# Mutating a minibinder against a Sel1 repeat family protein

Our target is a Sel1 repeat family protein from a Gammaproteobacteria bacterium.

Target sequence: MKAVRILAGTLAAFATAAPAVAGDARREVERVPAEIIRETRGAITMGEMHYFEEEYDQAMPHLVVAAERGFKEAQSQLGSIYLNGLGSTEKDIVQAIGWLGVAASGESRPGIVELYENVMATIPEQHHATLNQVVEQFRDAYDGNRTRVRCTFNRLEGSGRDALHCRFIDAAHYTEFSDN

Starting binder: MDFDKLFEEKNFLEYLKKLTDDKEGKEFYELYKILIKNEDDPEVKMQLKFLERQGKKGVKKFREKNGRDPSEEELKKIVFDLHEKLKRIFFDDE

This is the structural model for those sequences.
Amino acid sequence: MKAVRILAGTLAAFATAAPAVAGDARREVERVPAEIIRETRGAITMGEMHYFEEEYDQAMPHLVVAAERGFKEAQSQLGSIYLNGLGSTEKDIVQAIGWLGVAASGESRPGIVELYENVMATIPEQHHATLNQVVEQFRDAYDGNRTRVRCTFNRLEGSGRDALHCRFIDAAHYTEFSDN
Amino acid sequence: MDFDKLFEEKNFLEYLKKLTDDKEGKEFYELYKILIKNEDDPEVKMQLKFLERQGKKGVKKFREKNGRDPSEEELKKIVFDLHEKLKRIFFDDE
């Protein structure tokens, strides 16, 4: 990690990632608008910061933005808010399982997967078919394939560091100069 | 060790210095030195405040779960989790 990013913060350096160049045809096949990427970055920052400060009502609108856009840490945190009735949010096991299930799907952090599996294990099997349908609905709506977000999990053996990194497919790589 | 004061700026800087044999510990130590040098910046103040509060909470949650203080290895894991939170929340990973 480079220390220089601290002074630039998350605002200025990334707001200028797309230089104003005359080559406009590539931009018209564009994927995710820069405003959406910047808005989502801000929502991740505000949502997770408030969540870890246990300021759940302040976190909620930001977590919803990031979670609906396929960011699995936000999905897991939103699911935990519903699971435990945190802040002014009432417990809602259906919302909790929907969010935790999509967060646990695909490539995800083992802690998220374990949380989802532990919650499902507490629910009588007769309800699992219905809840699996809820998870499938959430995946159809909020999975990164739908939202153009890719999540990858990296385990750095020997460091104790596990990182789930989610990013918009179009923003970090301009190697896809396709017709899409 | 006084865990209530560990995450105060002076104490935490000295603690991170002891971790610099580890790659992640060295990264966090260098990052933290930069934060301290720039603590007049409002965003850096917010990040430093977040680190202190979240470090204290991490140890508090450990105590509540386990009924004891963390070992040196367990504390190191708490601190590295804190480093990861800081990076994810305030800094993009490429």

Every structure and outcome here is a computed prediction, with no measured affinity behind it.

## Step 1: E84H + F91L

We begin with E84H + F91L, which scores level with the starting design. Both sit in the binder's helix 4. E84 only grazes target R161 and A163, and histidine settles against A163. Position 91 trades one marginal contact for another as the pose shifts. We keep the starting design as the current lead.

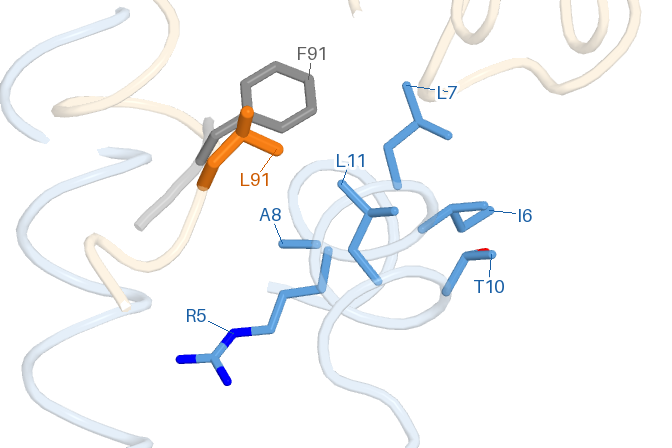
F91L near target I6, L7 and T10, with the old side chain gray, the new one orange and target residues blue. Dashes in these pictures mark polar contacts in a single prediction; only those that persist from model to model count as bonds in the text.

## Step 2: E84P + K87L

E84P + K87L scores far below the current lead, and no reliable complex emerges. Neither original residue, both in helix 4, makes much contact with the target. Proline lacks a backbone NH and may disturb that helix, but we cannot separate its effect from the leucine's.

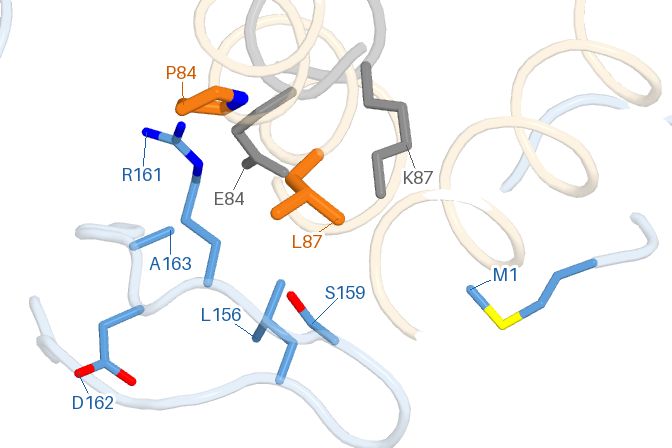
E84P + K87L with target L156, R161 and A163.

## Step 3: F50Y + F90Y

With F50Y + F90Y, the design underperforms badly in silico, and its placement becomes uncertain. F50, in helix 3, normally lies against target M49, F52 and E53, while F90, in helix 4, meets target T45 and M49. Tyrosine adds a hydroxyl to each ring, plausibly a poor fit around the greasy methionine they share.

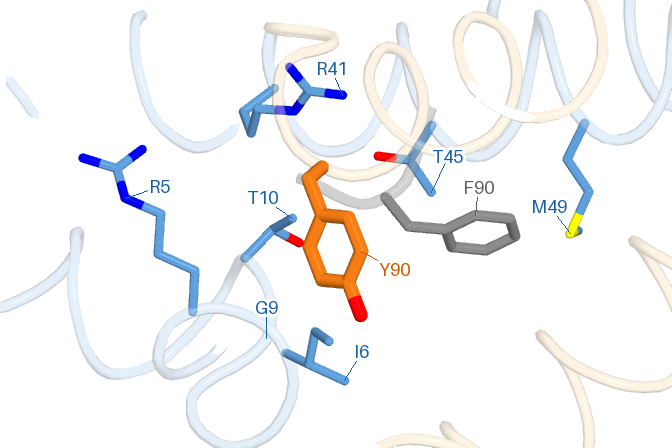
F90Y laid onto the earlier pose, near target T45 and M49.

## Step 4: I34V + R53W

I34V + R53W also scores far below the current lead, without a dependable pose. I34, in helix 2, has no lasting target contact. Binder R53, in helix 3, forms a salt bridge with target E53. Bulky, neutral tryptophan cannot supply that charge, making it the likelier culprit.

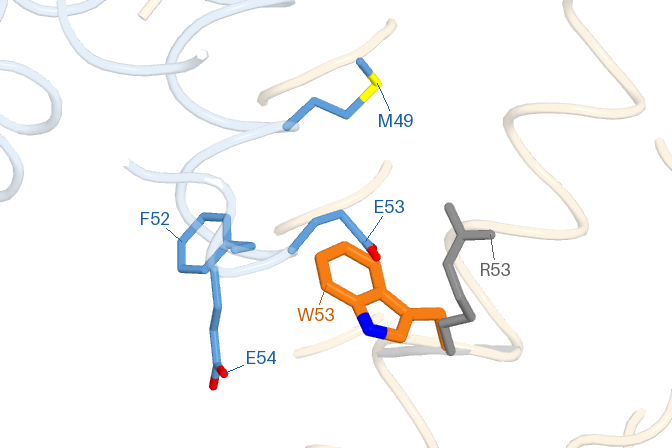
R53W laid onto the earlier pose, near target F52, E53 and E54.

## Step 5: K49D + K77D

K49D + K77D outperforms the starting design in silico and becomes the current lead. These positions, in helices 3 and 4, make no consistent target contact before or after, so direct contacts don't explain the gain. The pose does shift, and the added negative charge might suit nearby target R161.

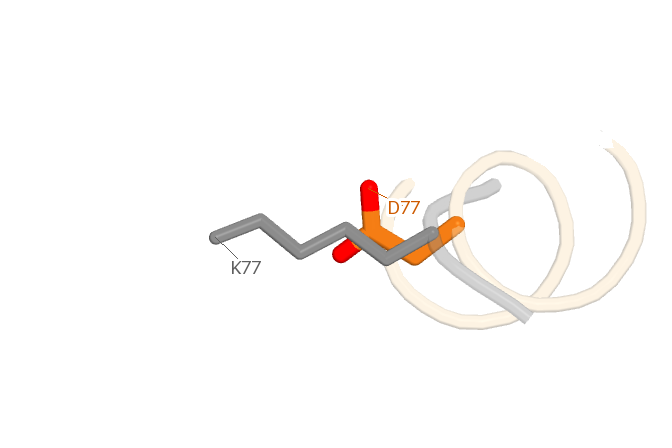
K77D, with no target residue close enough to be drawn.

## Step 6: E24D + R88K

Next, E24D + R88K scores below the current lead. In helix 2, D24 turns a glancing contact with target R161 into a salt bridge. But look at helix 4. R88 bridges to target E48, rests against E48 and E73, and hydrogen-bonds through its backbone to R41. Lysine keeps only E73, now as a salt bridge, and approaches the like-charged target R109. Binder F50 also loses target E53. The new bridges apparently fail to repay these losses.

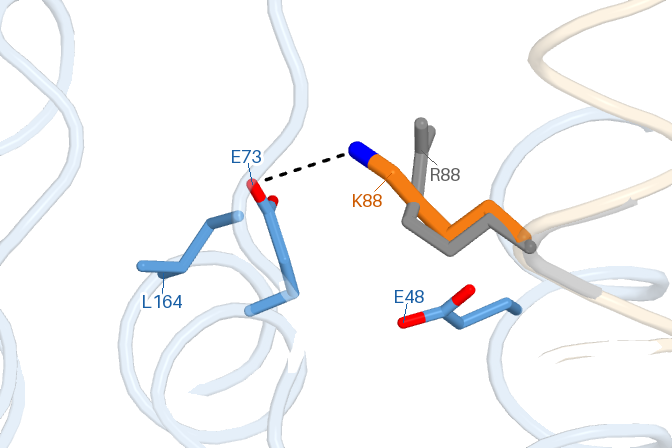
R88K near target E48 and E73, with the old binder laid onto the new pose.

## Step 7: K57V + K85Y

K57V + K85Y underperforms by a wide margin in silico, leaving no trustworthy pose. Both lysines engage target F52: K57, from helix 3, hydrogen-bonds to its backbone, and K85, from helix 4, packs against it. Valine's side chain cannot donate that bond, and tyrosine may crowd the site. Either could be responsible.

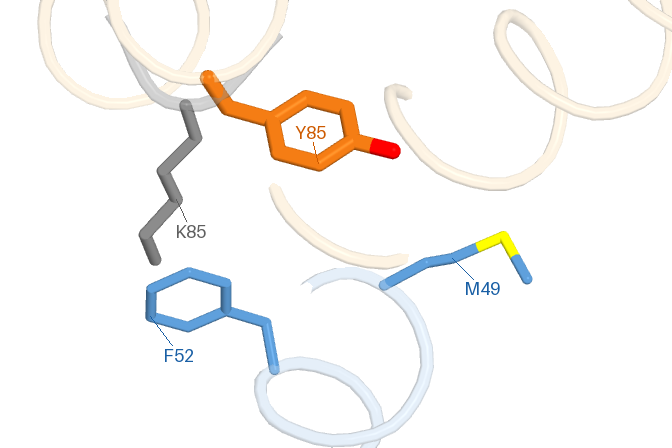
K85Y laid onto the earlier pose, near target M49 and F52.

## Step 8: I36V + K85L

I36V + K85L scores above the current lead and takes its place. Position 36, in helix 2, stays off the interface. L85 still lies against target F52, plausibly a better partner for an aromatic ring than charged lysine. As the pose shifts, binder D81 gains a salt bridge with target R161, while binder I89 loses F52. We cannot credit either mutation alone.

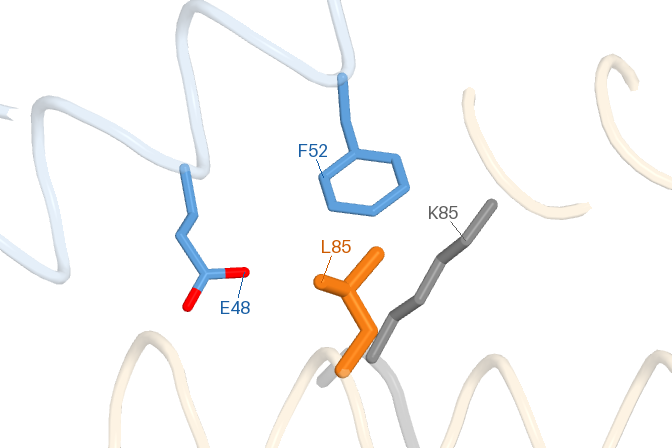
K85L beside target E48 and F52.

## Step 9: E84K + L85I

The pair E84K + L85I underperforms the current lead in silico. I85 preserves the contact with target F52, and binder I89 regains it. K84 still touches target A163, but now presses a positive charge against R161, and binder D81 loses its bridge to that arginine. Repulsion is a reasonable explanation, though isoleucine may contribute.

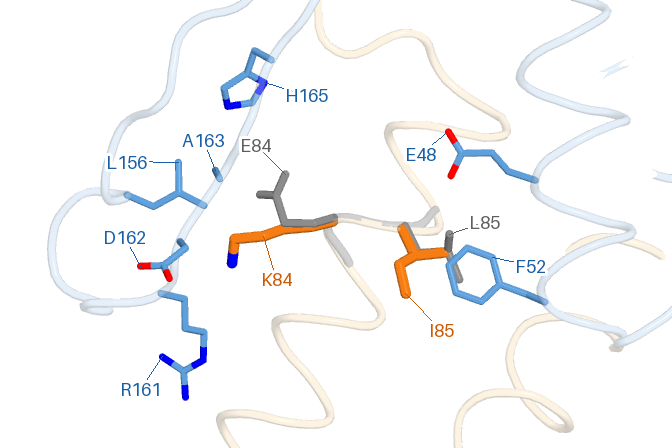
E84K + L85I with target F52, R161 and A163.

## Step 10: L85I + R88Y

Combine L85I + R88Y, and the design scores far below the current lead, with no credible docking. Tyrosine cannot reproduce R88's salt bridge with target E48. Since I85 docked against target F52 in the previous step, suspicion falls mainly on position 88.

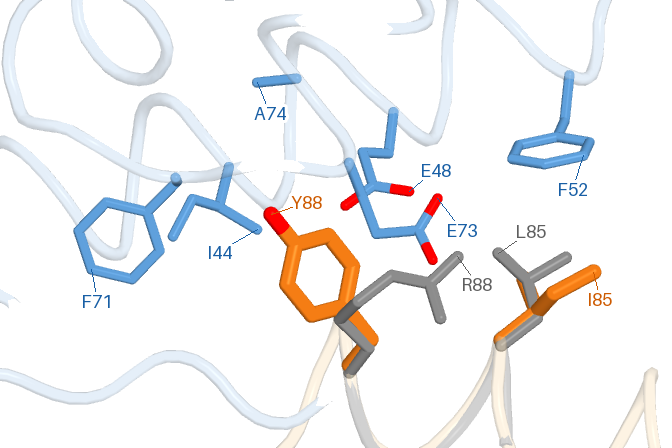
L85I + R88Y laid onto the earlier pose, near target E48, F52 and E73.

## Step 11: D77E + R88I

D77E + R88I likewise underperforms heavily in silico, and the pose is unresolved. D77 only brushes target R161, and glutamate keeps its charge. The more drastic change is isoleucine, which would leave target E48 and E73 facing a short hydrocarbon instead of arginine.

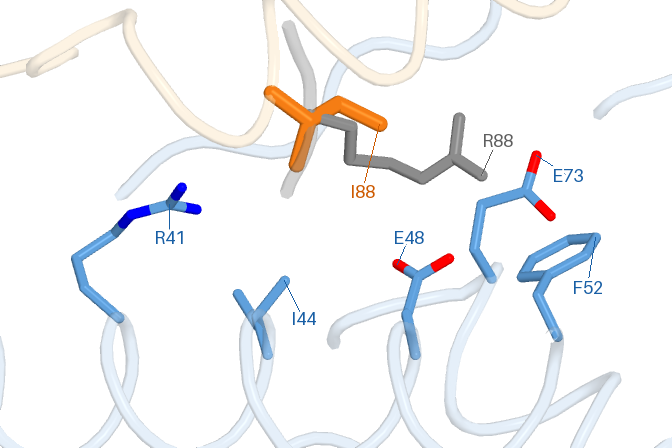
R88I laid onto the earlier pose, near target R41, E48 and E73.

## Step 12: F80L + E84P

For F80L + E84P, both in helix 4, the design scores below the current lead. Leucine maintains F80's packing against target R161, but proline gives up A163. Elsewhere, binder D77 gains a bridge to target R161, and binder D93 reaches target H165. So the complex can form with P84, though helix strain or the smaller residue at 80 may carry a cost.

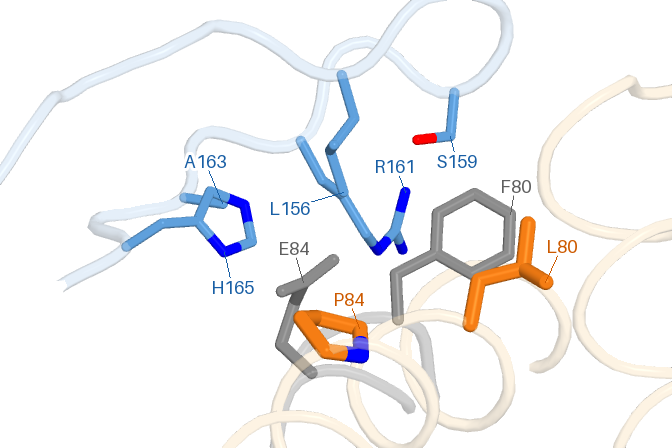
F80L + E84P with target L156, R161 and A163.

## Step 13: F50L + R88K

F50L + R88K scores far below the current lead and cannot be placed with confidence. Leucine offers less surface than F50 spreads over target M49, F52 and E53, and K88 already lost target E48 in step 6. Weakening both sites together may be too much.

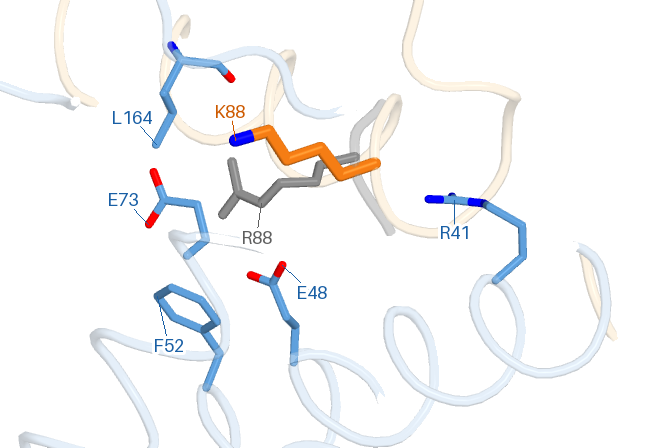
R88K laid onto the earlier pose, near target E48 and E73.

## Step 14: E94I

E94I strongly outperforms the current lead in silico, and we carry it forward. This is the binder's last residue, in the tail after helix 4. Glutamate has no stable contact there, whereas isoleucine nestles against target T40, R41, I44, F71 and F168. The pose shifts, and binder D92 exchanges packing on target R41 for a backbone hydrogen bond. With only one mutation, the credit is clear, and the likely reason is that isoleucine covers a largely hydrophobic patch.

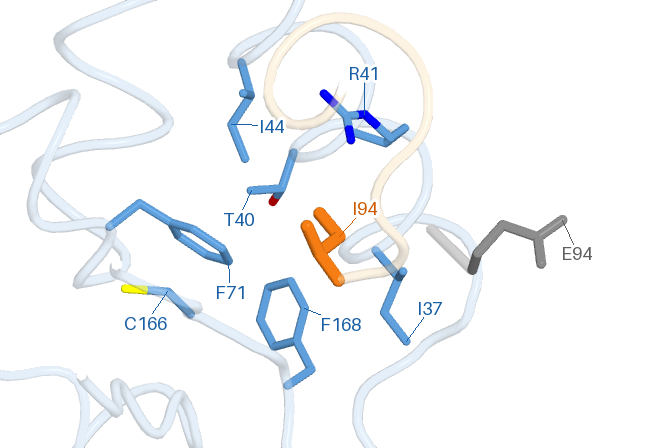
E94I near target T40, R41, I44, F71 and F168, with the old binder laid onto the new pose.

## Step 15: Q54Y + K57I

Back in helix 3, Q54Y + K57I scores far below the current lead. Both new residues pack against target F52 and E53, and Y54 reaches M49 and keeps a hydrogen bond to E53. Yet both original bonds to F52's backbone disappear. Binder M46 and F50 lose target M49, and F50 loses E53 too. New contacts, from binder E27 to target S159 and binder I94 to target I37, seem not to compensate.

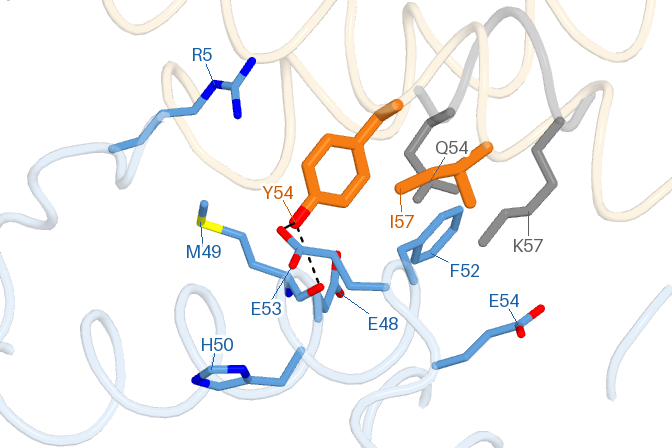
Q54Y + K57I with target M49, F52 and E53.

## Step 16: D93E + I94L

D93E + I94L scores about even with the current lead, which we retain. Tail position 93 stays peripheral, skimming target R167. L94 covers the same patch as isoleucine and adds a backbone-to-backbone hydrogen bond with target F168. The patch appears to accept either side chain.

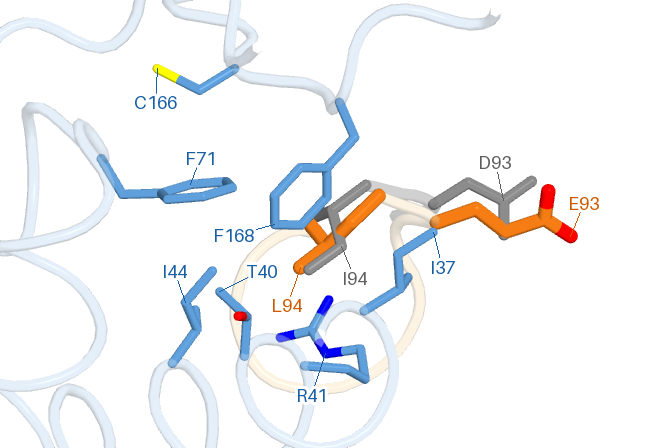
D93E + I94L with target I44, F71 and F168.

## The resulting design

The best design overall comes from step 14 and carries I36V + K49D + K77D + K85L + E94I. It scores far above the start, with a confidently predicted interface.

Final binder: MDFDKLFEEKNFLEYLKKLTDDKEGKEFYELYKILVKNEDDPEVKMQLDFLERQGKKGVKKFREKNGRDPSEEELKDIVFDLHELLKRIFFDDI

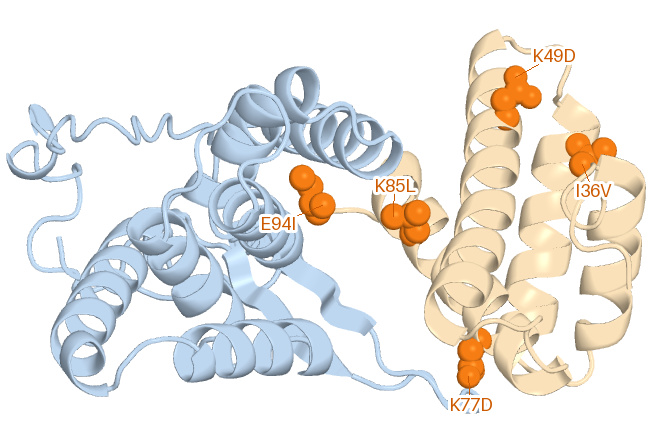
The whole final complex, target pale blue and binder pale orange, with mutated side chains as orange spheres.

So what does this target want? The predictions most clearly favor isoleucine or leucine at binder position 94, on the patch around target I44, F71 and F168. They also favor hydrophobic cover of target M49 by binder M46, F50, I89 and F90, with leucine at 85 against target F52.

Around that packing, the preferred designs keep polar partners: binder R88 for target E48, R53 for target E53, and Q54 and K57 for the backbone of target F52. Target R161 is met by acidic binder D77 and D81, alongside F80.

Judging from paired mutations, the predictions disfavor replacing R88, even with lysine, putting lysine or proline at 84, altering the phenylalanines at 50 and 90, and trading helix 3's polar bonds for extra hydrophobic contact.